Interviewer: The target is the lichenan-specific phosphotransferase enzyme IIA component from Bacillota.

Its sequence: MVDENSIFEIIAYGGNARAKAYEAIERAKNGDFDMAEKHLKEADDEMHKAHDVQTRIIQEEAQGIKQELSVLLVHAQDHLMTAMAERTLIENLIDLYRRVQELEAELKAIKRCCGDEKTDR

The starting nanobody: EVQLVESGGGLVQPGGSLRLSCAASGLTFSISYMSWVRQAPGKGLEWVATISSWGDYIDYVDSVKGRFTISRDNAKKSLYLQMNSLRAEDTAVYYCAKGWFSYFGIQYRGQGTLVTVSS

Here is the predicted structure of the unmutated complex.
């Protein structure tokens, strides 16, 4: 039988994971990729906790413990699945922001080359 | 462009060992989940193992637990699979893949490396 505490743990850990993943992309937008990776690590730690709870529920059902399906349980698993999907998309967005930062650095180097010409009068 | 290049396959006798390697480029390897998947002749893809970005979360399909070890070296952008106590049913093409395969399928994979376990 699925314990209500387990269902709420999945929701809480999944929500924490999502929140940290979005903190990661906000850091990447501002060029702080070290903090972005730190927030992703925190997101992954929370995501793993949620996944472990879900895995335990699945293992109990495989061993013959009948699980009651509820709207709340479906909602909790939906939270976990969407958090995992968003983490994957955010990983790709972080890669995109790295490429933008590299291009900006190259543009600044071109401007420095061209803009550093000075004429003393 | 993402590139994943597997190596280390070959012919081995039952009970033997092989170490597979995967060199990755074109992605931020340090934040990517990585997996090994395999395809036996005439069969579909089977997930083998997944390792998290920092290597602190690892999972295996039951049939390889205790025999295979997934690992990674983020500095070298490399993924590894140490395969011990090999059995005939481990014969397959092994692919390095980006992602947590069981939820999102394969986002990227390499060309594969063939492992044949035969007497």
């Amino acid at each position: 039988m699925v314990d209500e505490n387990s269902i709420f743990e999945i929701i809480a850990y999944g929500g924490n994971a999502r929140a940290k993943a979005y903190e990661a992309i906000e850091r990447a937008k501002n060029g702080d990729f070290d903090m972005a990776e730190k927030h992703l690590k925190e997101a992954d730690d929370e995501m793993h906790k949620a996944h472990d709870v879900q895995t335990r529920i699945i293992q109990e059902e495989a061993q013959g413990i009948k699980q009651e399906l509820s709207v709340l349980l479906v909602h909790a698993q939906d939270h976990l699945m969407t958090a995992m999907a968003e983490r994957t998309l955010i990983e790709n967005l972080i890669d995109l922001y790295r490429r933008v930062q590299e291009l900006e650095a190259e543009l600044k180097a071109i401007k420095r080359c061209c803009g550093d010409e000075k004429t003393d009068r | 462009e993402v590139q994943l290049v597997e190596s280390g396959g070959g012919l081995v006798q039952p009970g033997g060992s092989l170490r597979l390697s995967c060199a990755a480029s074109g992605l931020t390897f340090s934040i990517s989940y990585m997996s090994w998947v395999r395809q036996a002749p005439g069969k579909g893809l089977e997930w083998v193992a997944t390792i998290s970005s920092w290597g602190d979360y690892i999972d295996y399909v039951d049939s390889v637990k205790g025999r295979f070890t997934i690992s990674r070296d983020n500095a070298k952008k490399s993924l590894y699979l140490q395969m011990n106590s090999l059995r005939a049913e481990d014969t397959a093409v092994y692919y390095c893949a980006k992602g947590w395969f069981s939820y999102f399928g394969i986002q990227y994979r390499g060309q594969g490396t063939l492992v044949t376990v035969s007497s």

Designer: Every structure and effect described here comes from a computed prediction, not a measurement.

Interviewer: Numbering sequentially along each chain, the first round makes I31L in the binder's CDR1. What happens?

Designer: It is expected to enhance affinity and becomes the running best. Like isoleucine, leucine rests against the target's Glu37, Leu40, Glu91 and Ile94, with a backbone hydrogen bond to Arg87. Elsewhere, binder Tyr57 and Lys98 lose hydrogen bonds to target His51 and Asn92, respectively. Leucine's branching may fit better, but the contacts don't explain the gain.

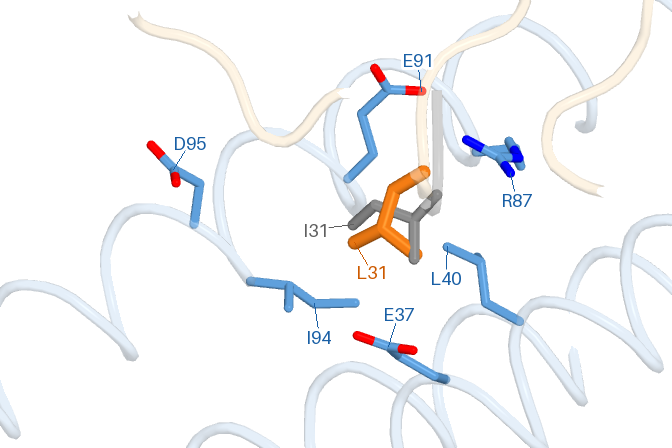
I31L, with the old side chain gray, the new one orange and target residues, including Glu37, Leu40, Glu91 and Ile94, blue. Each close-up shows one of several predicted models, with close polar atoms joined by dashes; a bond that most other predictions lack is treated as absent in the text.

Interviewer: What about L31R at the same position?

Designer: That is predicted to diminish binding sharply, and the binder can no longer be placed reliably. The target's nearby glutamates might seem to invite arginine, but leucine probably uses their carbon stems, along with target Leu40, as a greasy surface. Leucine stays.

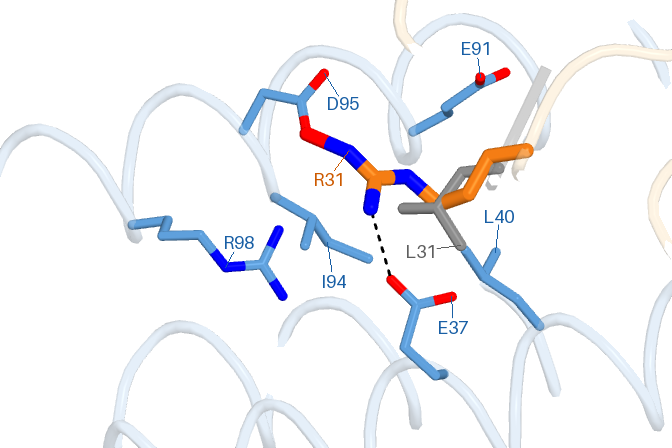
L31R among target Glu37, Leu40, Glu91, Ile94, Asp95 and Arg98.

Interviewer: How does W100Y, in CDR3, fare?

Designer: It is expected to hurt badly. The tryptophan lies across target Met47, His48, His51 and Met84, whereas the tyrosine variant yields no dependable complex. I infer that a smaller, more polar ring cannot cover this broad patch.

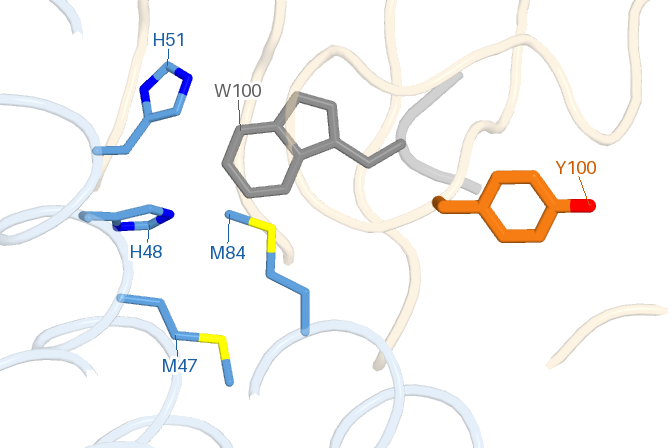
W100Y beside target Met47, His48, His51 and Met84.

Interviewer: And G105Q, in the same loop?

Designer: This mutation is predicted to boost binding, so it joins I31L in the running best. Glycine has no lasting contact, while glutamine grazes target Met81 and Met84. Binder Tyr33 gains a hydrogen bond to target Asp44, and binder Trp100 leaves target His48 to lean on Arg87 and hydrogen-bond with Thr88. Binder Leu31 and Trp54 lose touch with target Ile94 and Glu37, respectively. Replacing a flexible glycine may settle the loop, which could matter more than glutamine's own light contact.

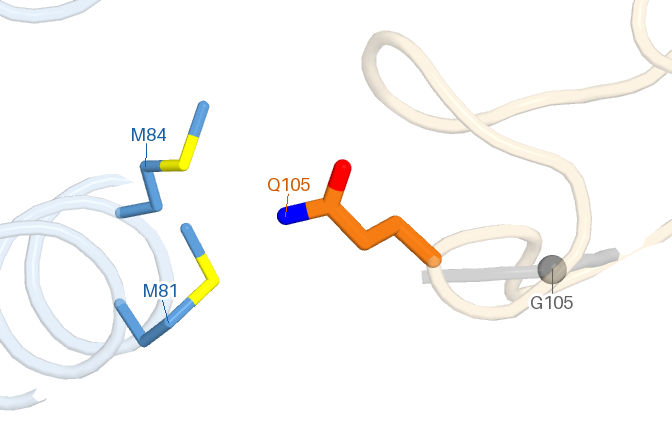
G105Q near target Met81 and Met84.

Interviewer: Back in CDR1, what does Y33N do?

Designer: It is predicted to be very damaging. Tyr33 hydrogen-bonds to target Asp44 and His48 while pressing against both of them and Arg87. With asparagine, no credible binding arrangement emerges. An amide can form hydrogen bonds too, but presumably lacks the reach and flat surface needed here.

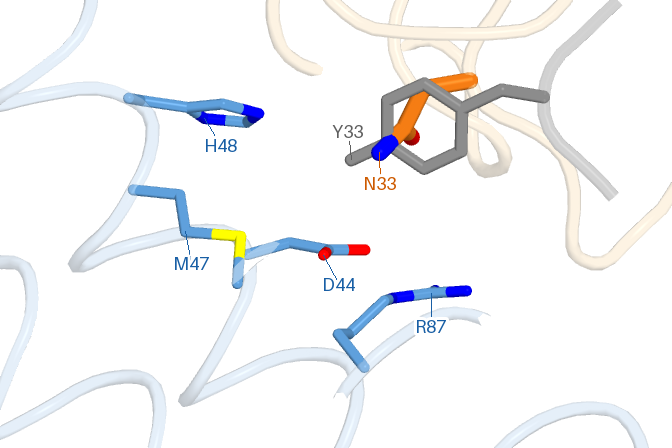
Y33N with target Asp44, Met47, His48 and Arg87.

Interviewer: This round repeats W100Y, now with Gln105 present. What is the result?

Designer: Again it is expected to reduce affinity greatly. This time there is a complex to inspect: tyrosine keeps target Met47 and Met84, but lacks tryptophan's contact with Arg87 and hydrogen bond to Thr88. Binder Tyr57 also lets go of target Asp52. Being aromatic is apparently not enough at this position.

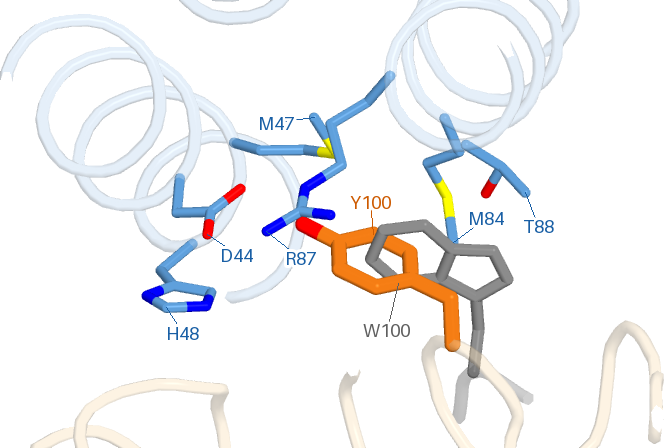
W100Y amid target residues including Met47, Met84, Arg87 and Thr88.

Interviewer: What comes of Q107K, further along CDR3?

Designer: It is expected to hurt, and glutamine is kept. Gln107 brushes target Thr88, while lysine finds no stable partner. Binder Trp100 also trades target Arg87 and its hydrogen bond to Thr88 for His48 and His51. The cost may therefore be indirect, arising from how the tryptophan sits.

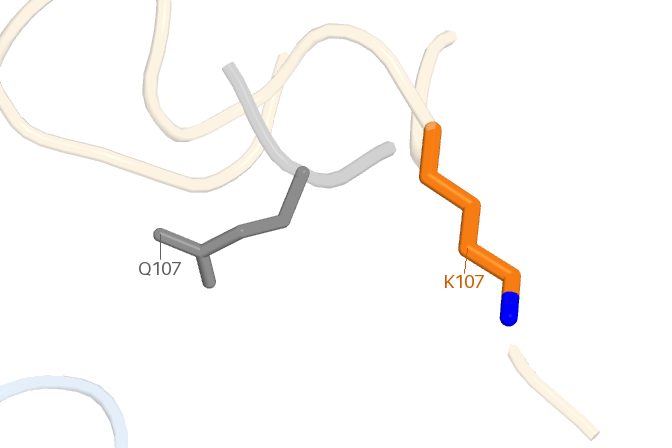
Q107K, with the old binder laid onto the new pose.

Interviewer: Turning to CDR2, how about Y57N?

Designer: Binding is predicted to diminish steeply. Tyr57 lies against target His48, His51 and Asp52 and hydrogen-bonds to that aspartate. The asparagine variant has no trustworthy placement, so I can only infer that a short amide cannot replace a ring with a hydroxyl at its far end.

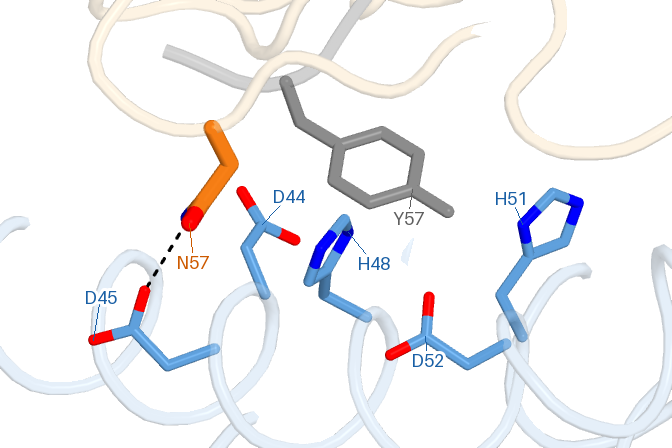
Y57N facing target residues including His48, His51 and Asp52.

Interviewer: What does W100L do in CDR3?

Designer: It is predicted to be severely damaging. Of tryptophan's partners on the target, leucine retains only Met84, giving up Met47, Arg87 and Thr88. Binder Phe101 picks up target His48, which doesn't compensate. Taken with tyrosine, this suggests the site needs tryptophan's breadth, and perhaps its ring NH, beyond simple hydrophobicity.

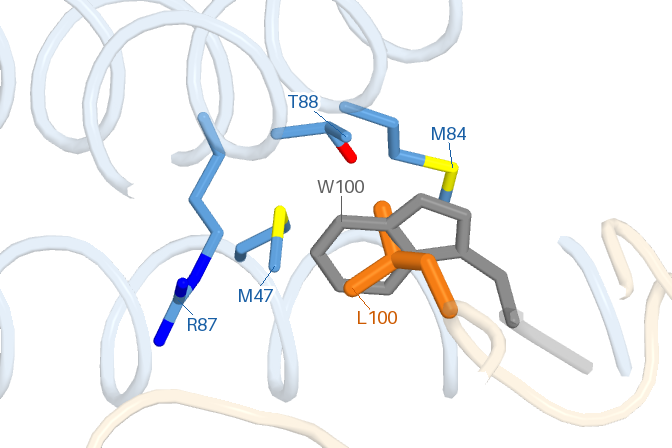
W100L alongside target Met47, Met84, Arg87 and Thr88.

Interviewer: And next door, F101M?

Designer: That mutation is expected to reduce affinity. Phenylalanine sits against target His51 and Met84, and methionine holds neither steadily. Binder Trp100 and Tyr103 take up contact with His51, but packing is lost between binder Tyr33, Tyr57 and Trp100 and target His48, Asp52 and Arg87, respectively. The rigid ring may brace the other aromatics in a way a flexible chain cannot.

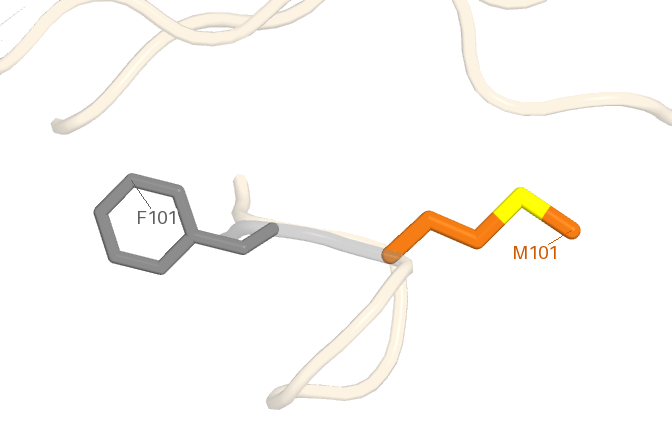
F101M, with the earlier binder superimposed on the new pose.

Interviewer: Where does W54D, in CDR2, leave things?

Designer: It is predicted to diminish binding. Tryptophan covers target Leu40 and Lys41, whereas aspartate only skims the lysine despite their opposite charges. The binder shifts, its Ser53 loses a hydrogen bond to target Arg87, and its Trp100 moves from target Arg87 and Thr88 to His48 and His51. A new hydrogen bond from binder Tyr103 to His51 doesn't make up the difference. Nonpolar coverage seems worth more here than charge.

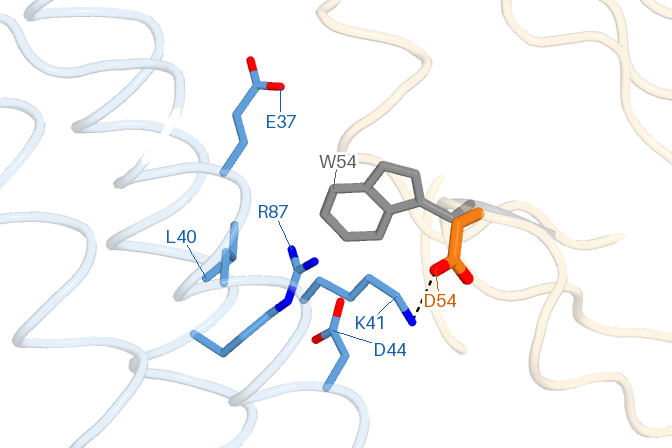
W54D with target Glu37, Leu40, Lys41, Asp44 and Arg87.

Interviewer: How does Q105E compare with the running best?

Designer: It is expected to hurt a great deal. Glutamate loses glutamine's faint contact with target Met81 and Met84, and binder Tyr33 comes away from target Arg87. Those small changes hardly explain so large an effect. One possibility is that a negative charge is costly beside the methionines, a cost neither glycine nor glutamine would pay.

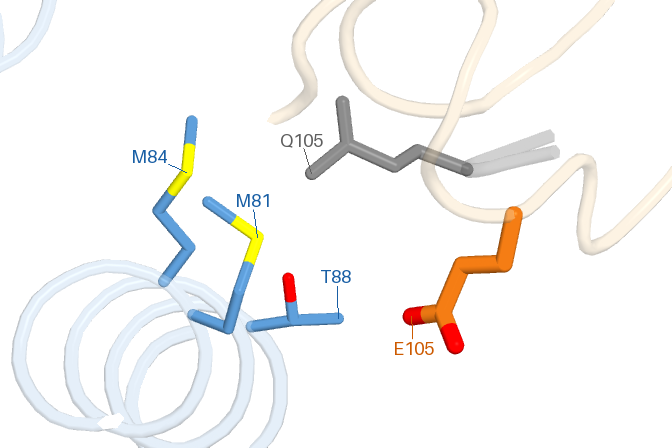
Q105E near target Met81, Met84 and Thr88.

Interviewer: This round returns to CDR1 with L31Y. What follows?

Designer: The change is predicted to be highly damaging. Leucine nestles against target Glu37, Leu40 and Glu91, but with tyrosine the binder's position becomes uncertain. Since isoleucine is accommodated and arginine is not, the likeliest reading is a site suited to medium-sized aliphatic side chains.

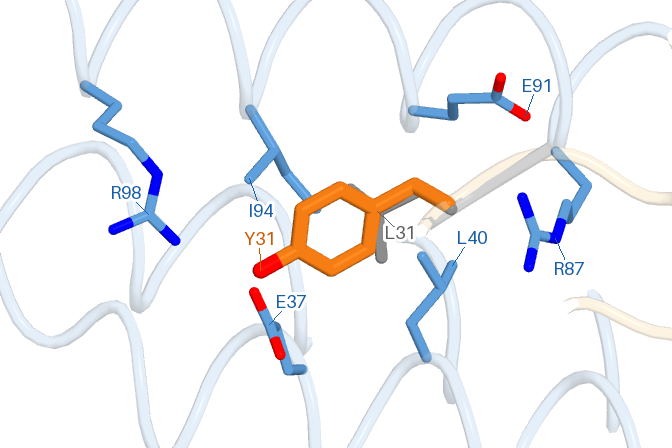
L31Y laid onto the earlier design's pose, with target residues including Glu37, Leu40 and Glu91.

Interviewer: What about D56S in CDR2?

Designer: It is expected to reduce affinity substantially. Asp56 forms a salt bridge with target Lys41, although it also sits near the like-charged Asp45. Serine would remove both attraction and repulsion, and the variant has no convincing docked structure. The salt bridge appears to outweigh the unfavorable neighbor.

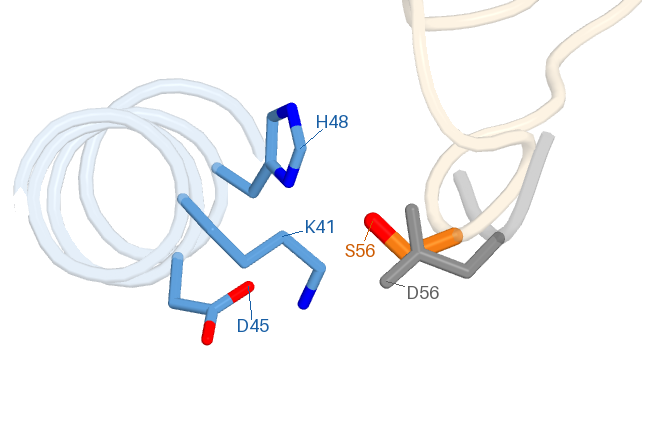
D56S laid onto the earlier design's pose, beside target Lys41, Asp45 and His48.

Interviewer: And Y57Q, one position along?

Designer: This is predicted to diminish binding drastically, again leaving the complex unresolved. Glutamine reaches further than asparagine, yet probably cannot reproduce tyrosine's fit against target His48, His51 and Asp52. Both amides point to a need for the ring as well as a hydrogen-bonding group.

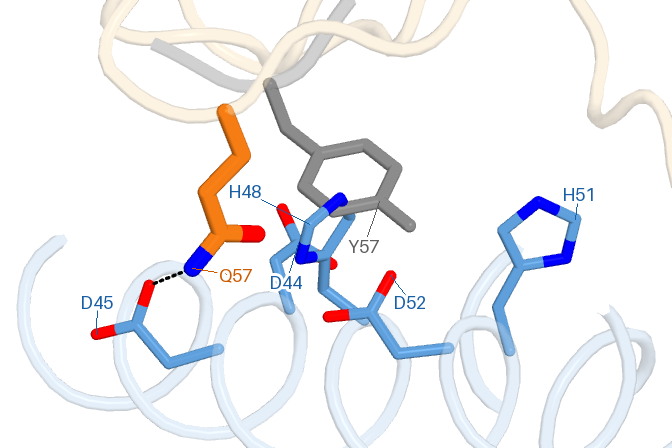
Y57Q with target Asp44, Asp45, His48, His51 and Asp52.

Interviewer: What does Y103P do in CDR3?

Designer: It is predicted to be advantageous and is carried forward. Tyr103 has no persistent target contact in the running best, and proline has none either, so contacts offer no explanation. Proline restricts the backbone and may favor a loop shape that presents the binder's Trp100 and Phe101 well.

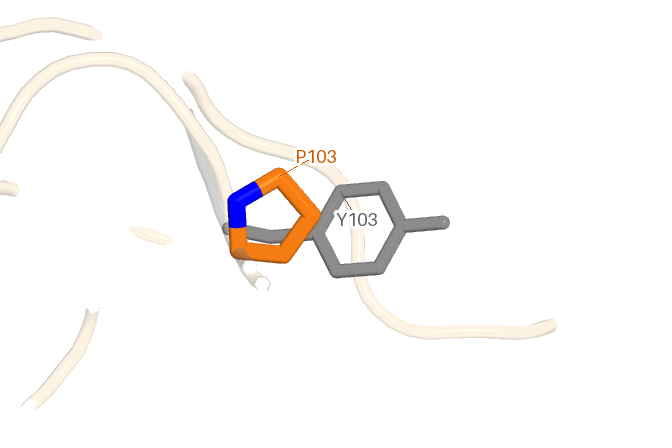
A close-up of Y103P in the binder.

Interviewer: Which design comes out best overall?

Designer: The one with I31L+Y103P+G105Q, a combination expected to enhance affinity greatly over the start. Its interface is predicted with confidence.

Its sequence: EVQLVESGGGLVQPGGSLRLSCAASGLTFSLSYMSWVRQAPGKGLEWVATISSWGDYIDYVDSVKGRFTISRDNAKKSLYLQMNSLRAEDTAVYYCAKGWFSPFQIQYRGQGTLVTVSS

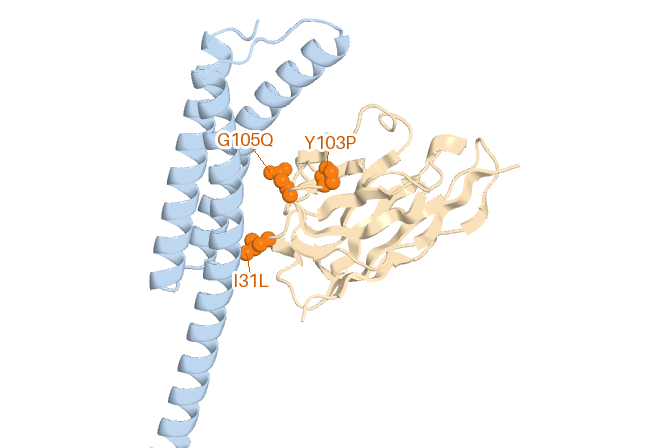
The whole final complex, with the target pale blue, the binder pale orange and the side chains of I31L+Y103P+G105Q as orange spheres.

Interviewer: So what does this target want from a binder?

Designer: The predictions favor broad aromatic side chains laid against its helices. Binder Trp100 covers target Met47, Met84 and Arg87 and hydrogen-bonds to Thr88. Binder Tyr33 and Tyr57 combine ring packing with hydrogen bonds along the target's Asp44, His48 and Asp52. In support, binder Phe101 meets target His51 and Met84, and binder Trp54 meets target Leu40 and Lys41.

They also favor a medium aliphatic residue at binder position 31, preferably leucine, and a negative charge at 56 facing target Lys41. In CDR3, they prefer proline at 103 and neutral glutamine at 105 and 107, possibly for loop shape. They argue against shrinking the contacting aromatics, putting a long charged or bulky residue at 31, removing the salt bridge at 56, or introducing an acid at 54 or 105 or a lysine at 107.